A phenylalanine, perched at the end of a helix just before a run of acidic residues, is the landmark of this site on a Colicin D immunity protein domain-containing protein from the Chryseobacterium group. The binder is a nanobody, numbered sequentially along its chain. Every structure and outcome here is predicted, with no binding measurements behind it.

Target sequence: MNITRRELINICNRFLDDKISKEEIIHFATSVMFDDEDKYECEDEIVEEILAQWDNVHTQSKINTNSIKLLRNALLKMEL

Starting nanobody, the first lead: QVQLQESGGGLVQAGGSLRLSCAASGTIGKIILSGWYRQAPGKERELVAGIEANGSTNYADSVKGRFTISRDNAKNTVYLQMNSLKPEDTAVYYCAVRTREYRGGYRWKWYWGQGTQVTVSS

Computed backbone of the complex, before any changes:
Amino acid sequence: MNITRRELINICNRFLDDKISKEEIIHFATSVMFDDEDKYECEDEIVEEILAQWDNVHTQSKINTNSIKLLRNALLKMEL
Amino acid sequence: QVQLQESGGGLVQAGGSLRLSCAASGTIGKIILSGWYRQAPGKERELVAGIEANGSTNYADSVKGRFTISRDNAKNTVYLQMNSLKPEDTAVYYCAVRTREYRGGYRWKWYWGQGTQVTVSS
Repeated sequence: MNITRRELINICNRFLDDKISKEEIIHFATSVMFDDEDKYECEDEIVEEILAQWDNVHTQSKINTNSIKLLRNALLKMEL
Repeated sequence: QVQLQESGGGLVQAGGSLRLSCAASGTIGKIILSGWYRQAPGKERELVAGIEANGSTNYADSVKGRFTISRDNAKNTVYLQMNSLKPEDTAVYYCAVRTREYRGGYRWKWYWGQGTQVTVSS
């Protein structure tokens, strides 16, 4: 599965809609980064950096409503 | 391309310690994480400890407080200090590195060591 900006936008929207928790975002990022079965791929450096921030204990405080909204909006602009 | 050279495995009594080393060479791209996985006979391979380029570390619950991953960036070497070893830690330990490399776009790629046996006797 290739993890794209669209997939991250979808995750951001689900978080803002209270469909998934902060802990679920963290678990997803960890699962992707340490996937030793090559289930996931990433071809986008921006996506890679975001996943690394979600998986980093020093930056996980950025998984909150205001920051995720800013991130989602920034990702939407790049898609245009 | 990345080549990995592992060292430090062996036989040790329960309660003992071992230090594993993994030296990476030939890297032109970016190493995004380094780590240790282990596989015991009849079991699936599992993450033991990982360290990302940003310094974040991850540990299996079964080794937290006993094992410590560290990295020497000047030597491109990652270490696993294993203390208070238990018979349950007996496995083949694999050094692993995940890189970002260019091949018609940026791609993630795993490189694996050959594995080193760690045996903890009771």

## Lysine at 33

The binder's Leu33, in CDR1, rests against the target's Met33 and Phe34. What does L33K do?

Computed binding goes down, and no reliable pose emerges. A charge probably sits poorly against these nonpolar side chains.

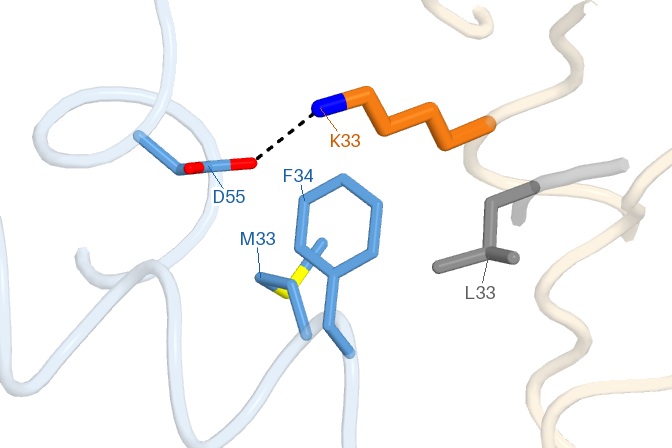
L33K near target Met33, Phe34 and Asp55, with the old side chain gray, the new one orange and target residues blue. Only one of the repeated predictions is pictured each time, with dashes for its possible hydrogen bonds; the text follows the consensus of the predictions, so the two can differ.

## Histidine at 58

Asn58, in the binder's CDR2, touches target Phe34. How does N58H fare?

Predicted binding is about level, so the lead stands. Histidine keeps the Phe34 contact and hydrogen-bonds to target Asp55, without evident benefit.

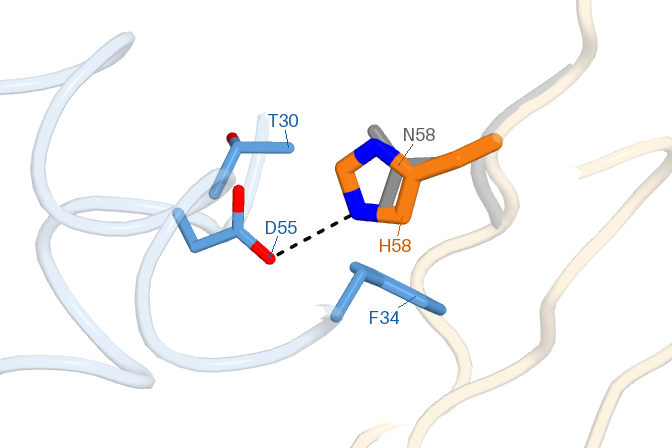
N58H with target Thr30, Phe34 and Asp55.

## Tyrosine at 58

What if N58Y replaces that same asparagine beside target Phe34?

The design underperforms in silico and cannot be placed with confidence. Tyrosine may be too large for a space that accepts asparagine or histidine.

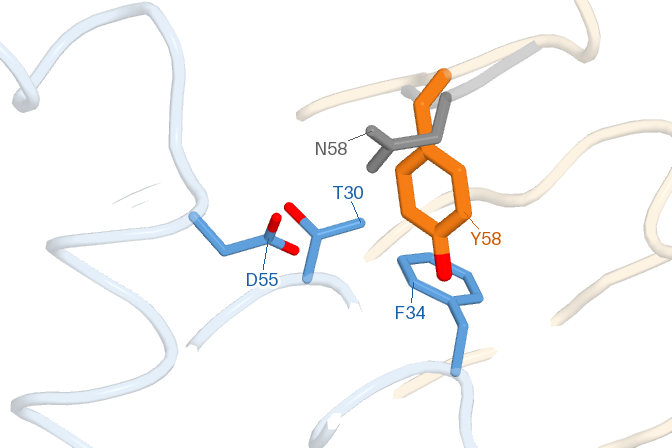
N58Y laid onto the earlier pose, with target Thr30, Phe34 and Asp55.

## Threonine at 52

The binder's Glu52, in CDR2, leans on target Phe34 and lies close to Asp55. What follows from E52T?

The mutation is expected to help, and this design becomes the current lead. Threonine keeps the Phe34 contact and likely relieves repulsion between neighboring negative charges. Hydrogen bonds also appear from binder Asn54 to target Asn56 and from binder Tyr102 to target Glu45.

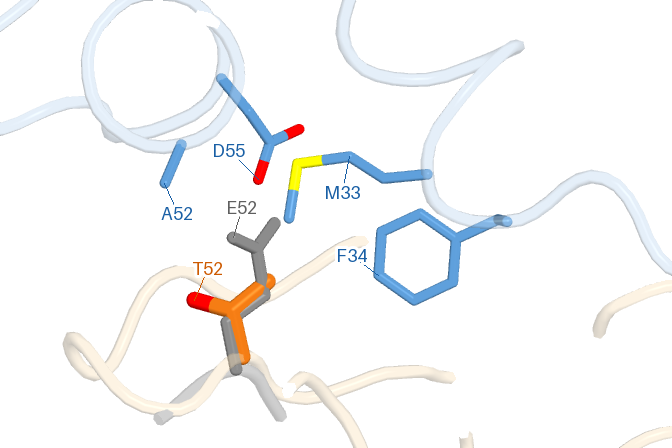
E52T with target Met33, Phe34, Ala52 and Asp55.

## Phenylalanine at 33

With Thr52 in place, how does L33F compare with the leucine against target Met33 and Phe34?

Computed binding falls sharply, leaving no dependable pose. Being nonpolar is apparently not enough, and the rigid ring may not fit.

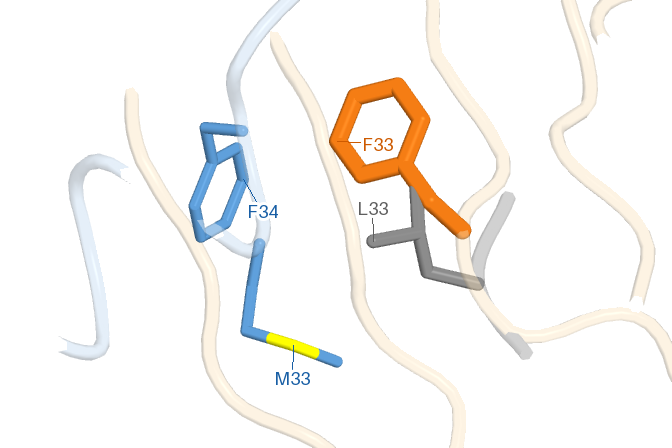
L33F with target Met33 and Phe34.

## Leucine at 100

Arg100, in the binder's CDR3, forms salt bridges with target Glu45 and Glu48. What is the effect of R100L?

It underperforms the current lead by a wide margin in silico. Leucine touches both glutamates but cannot balance their charge, which probably explains the loss. Binder Tyr102 also loses its hydrogen bond to Glu45.

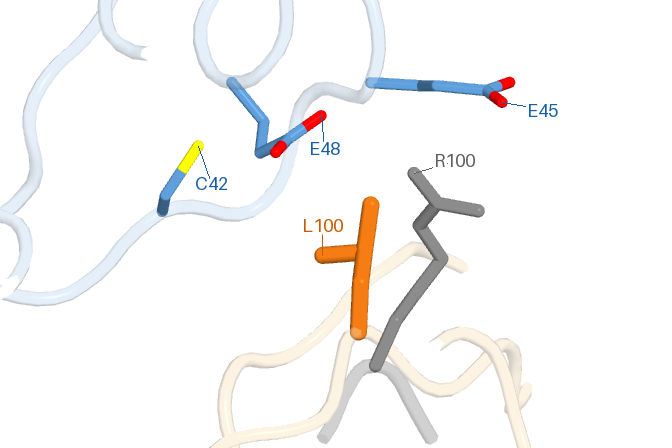
R100L with target Cys42, Glu45 and Glu48.

## Arginine at 106

The binder's Tyr106, in CDR3, lies along target Cys42 through Glu45 and hydrogen-bonds to Glu48. What happens with Y106R?

It is expected to hurt badly, and the pose becomes uncertain. Acidic neighbors evidently do not guarantee a welcome for arginine, perhaps because it would sit near the binder's own Arg100 and Arg107.

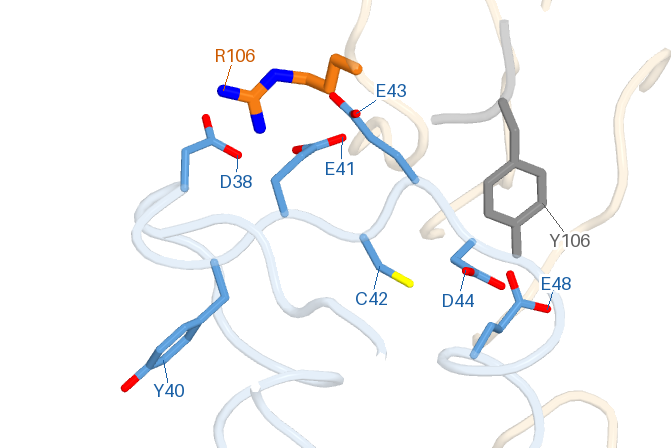
Y106R laid onto the earlier pose, with target residues including Glu41, Glu43, Asp44 and Glu48.

## Tyrosine at 108

Trp108, in the binder's CDR3, nestles against target Val32, Met33, Cys42 and Glu48, hydrogen-bonding to the last. Where does W108Y leave the design?

Far below the current lead in silico, with no trustworthy pose. The smaller ring probably cannot cover the nonpolar surface and reach Glu48 as tryptophan does.

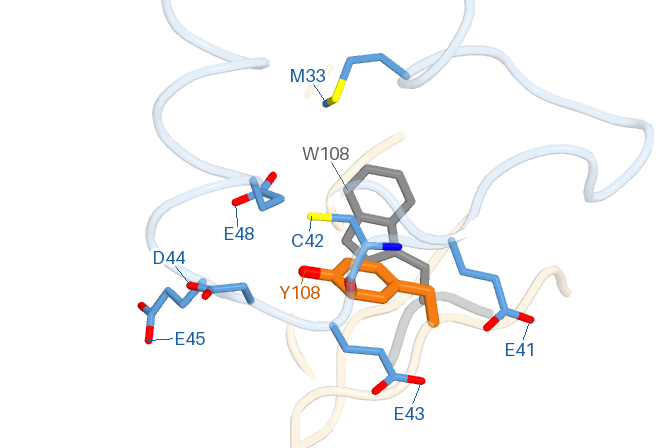
W108Y with target residues including Met33, Cys42 and Glu48.

## Methionine at 33

How does L33M fare in place of the leucine touching target Met33 and Phe34?

Computed binding goes down. The new side chain retains Phe34 but loses target Met33, and binder Arg98 loses its hydrogen bond to that residue's backbone. Since lysine and phenylalanine also fall short, leucine's compact, branched shape seems to matter.

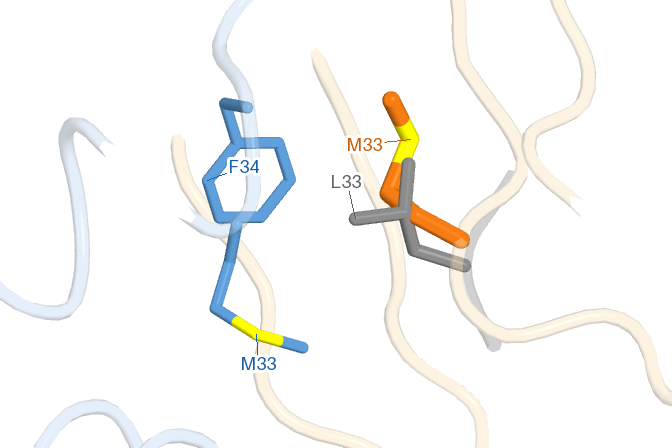
L33M with target Met33 and Phe34.

## Proline at 98

The binder's Arg98, in CDR3, hydrogen-bonds to the backbone of target Val32, Met33 and Tyr40. What does R98P bring?

A steep drop in predicted binding, and no convincing pose. Proline cannot donate those hydrogen bonds and may also distort the base of the loop.

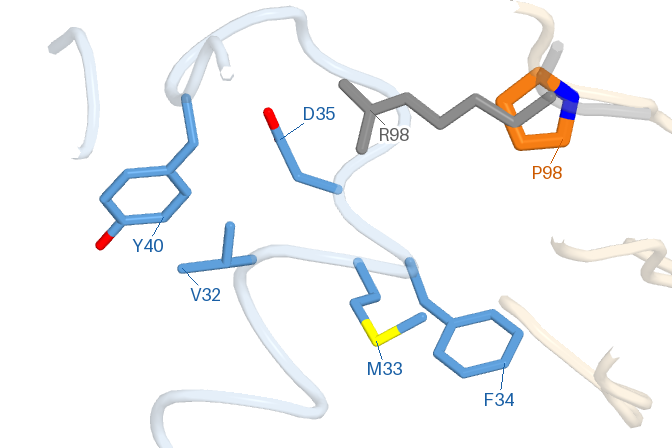
R98P laid onto the earlier pose, with target residues including Val32, Met33 and Tyr40.

## Valine at 102

Tyr102, in the binder's CDR3, hydrogen-bonds to target Glu45. What changes with Y102V?

Computed binding hardly moves, and the lead is retained. Valine makes no lasting target contact, suggesting that this hydrogen bond is dispensable.

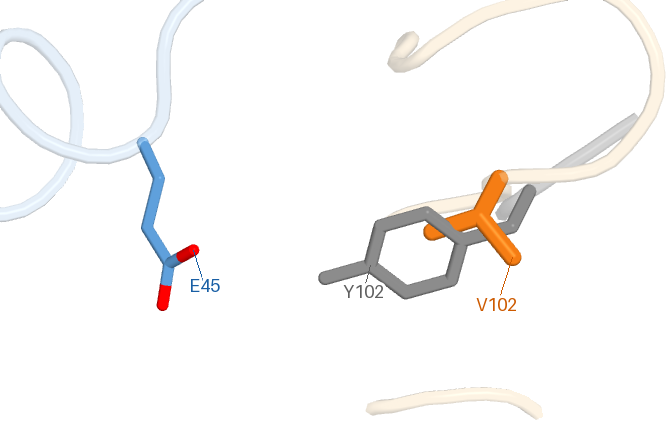
Y102V with target Glu45.

## Position 58 beside Thr52

In the current lead, binder Asn58 touches target Phe34 and hydrogen-bonds to Asp55. How does N58H do in this setting?

It outperforms in silico and is carried forward with Thr52. Histidine preserves those interactions and also reaches target Thr30, which may account for the gain. The same mutation was neutral alongside Glu52, so its value appears to depend on position 52.

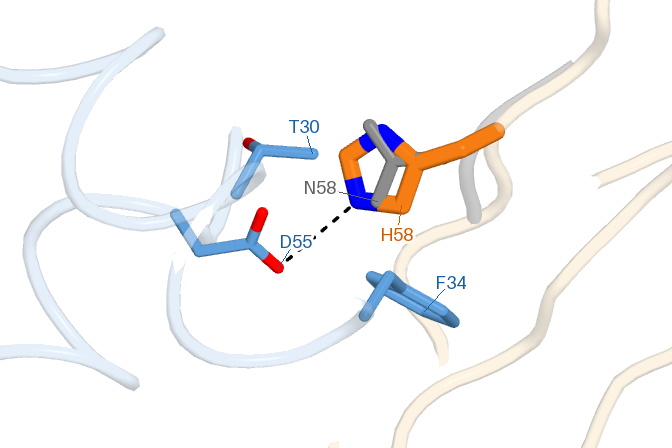
N58H with target Thr30, Phe34 and Asp55.

## Proline at 106

Binder Tyr106 still spans target Cys42 through Glu45 and hydrogen-bonds to Glu48. What comes of Y106P?

Computed binding goes up, and Pro106 joins Thr52 and His58 in the current lead. Proline touches only target Glu43, while binder Lys30 gains a salt bridge to Glu48 and CDR2 gains hydrogen bonds to target Asp55 and Asn56. The local contacts do not explain the improvement. Proline may steady the loop in a way that neither tyrosine nor arginine can.

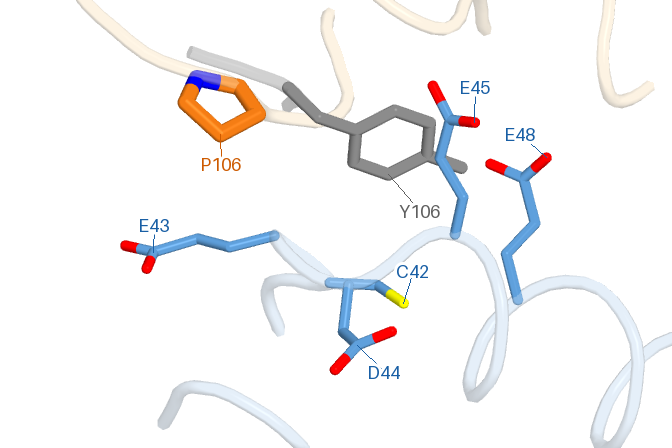
Y106P with target Cys42, Glu43, Asp44, Glu45 and Glu48.

## Asparagine at 56

The binder's Ser56, in CDR2, hydrogen-bonds to target Asp55 and touches target Asn56. What does S56N do?

The design ties with the current lead in silico and is not kept. Asparagine adds hydrogen bonds to the backbone of target Asp55 and Val57, but binder Asn54 loses its bond to target Asn56, possibly cancelling the benefit.

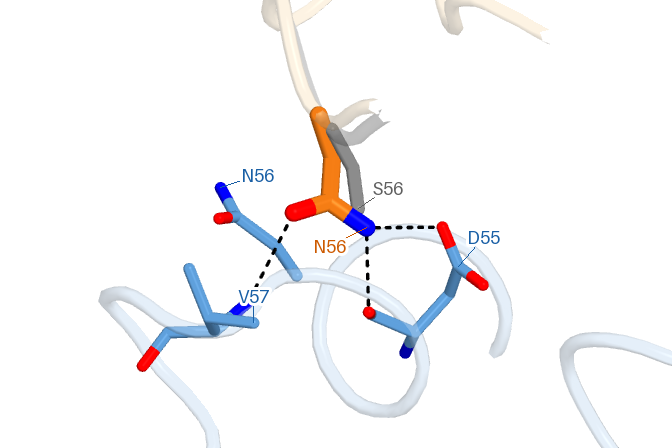
S56N with target Asp55, Asn56 and Val57.

## Histidine at 107

Arg107, in the binder's CDR3, only grazes target Glu41 and Cys42. How does R107H compare?

It is expected to make little difference, so arginine stays. Histidine merely brushes target Cys42 and Glu43, consistent with a peripheral position.

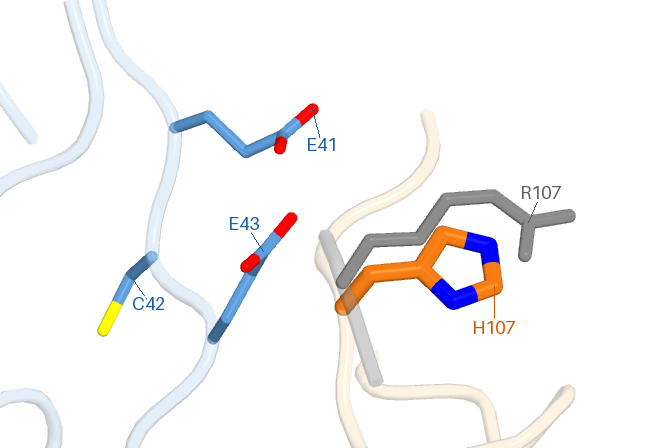
R107H with target Glu41, Cys42 and Glu43.

## Proline at 29

The binder's Gly29, in CDR1, has no persistent target contact. What is the result of G29P?

Predicted binding is much the same, and glycine remains. Proline also stays clear of the target. Binder Lys30 loses its salt bridge to target Glu48 while Arg100 gains one to Glu45, perhaps an even trade.

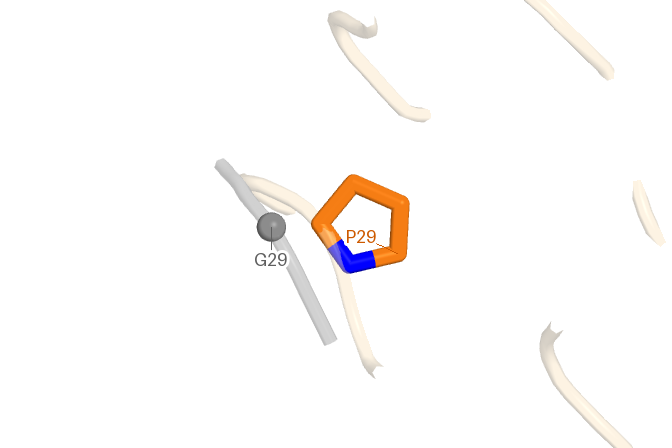
G29P, with no target residue close enough to draw.

## Isoleucine at 57

Thr57, in the binder's CDR2, makes no regular contact with the target. What about T57I?

Computed binding holds steady, and the lead is unchanged. Isoleucine does not engage the target either, which likely explains the indifference.

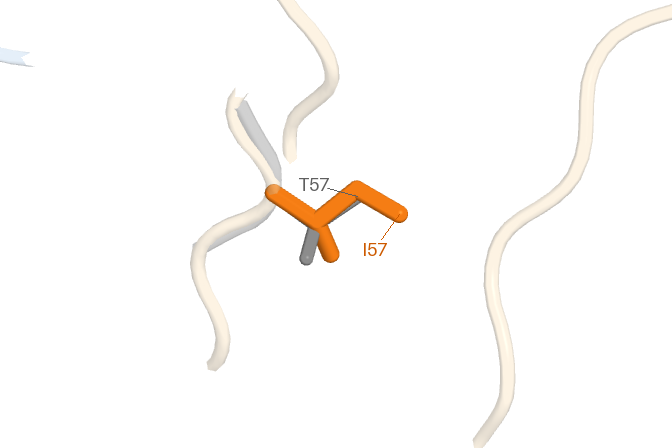
T57I, with no target residue close enough to draw.

## What this target wants

The best design combines E52T, N58H and Y106P. It far outperforms the starting nanobody in silico, with a confidently predicted interface.

Final sequence: QVQLQESGGGLVQAGGSLRLSCAASGTIGKIILSGWYRQAPGKERELVAGITANGSTHYADSVKGRFTISRDNAKNTVYLQMNSLKPEDTAVYYCAVRTREYRGGPRWKWYWGQGTQVTVSS

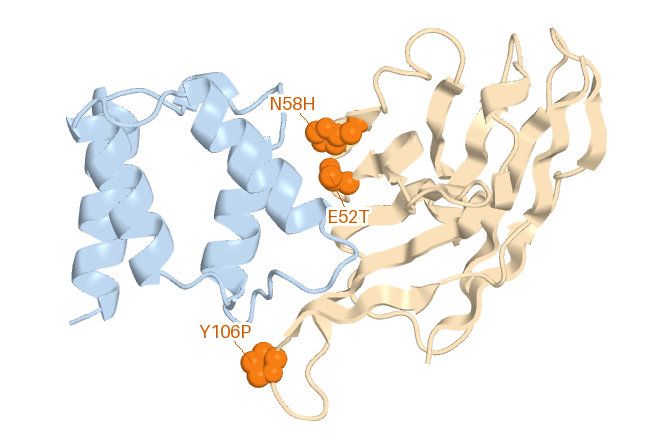
The final complex, with the target pale blue, the binder pale orange and side chains that differ from the start as orange spheres.

The predictions favor a close fit around target Met33 and Phe34: leucine at binder position 33, a small uncharged threonine at 52 and, alongside it, histidine at 58 reaching target Thr30 and Asp55. Binder framework residues Tyr37, Arg45, Leu47 and Trp112, along with Trp110 in CDR3, also contact the stretch from target Phe34 to Asp36, though their importance is untested.

In CDR3, the predictions favor Arg98 for bonding to the target's backbone, Arg100 for pairing with target Glu48, Trp108 for covering the surface around target Val32 and Met33, and proline at 106. Binder positions 29, 56, 57, 102 and 107 tolerate the substitutions tried, without predicted gain.

They disfavor a negative charge at binder position 52 near target Asp55, bulky rings at 33 or 58, lysine or methionine at 33, and the tested replacements of Arg98, Arg100 and Trp108. Even on this acidic surface, positive charge is favored only in particular places, and arginine at 106 is expected to hurt badly.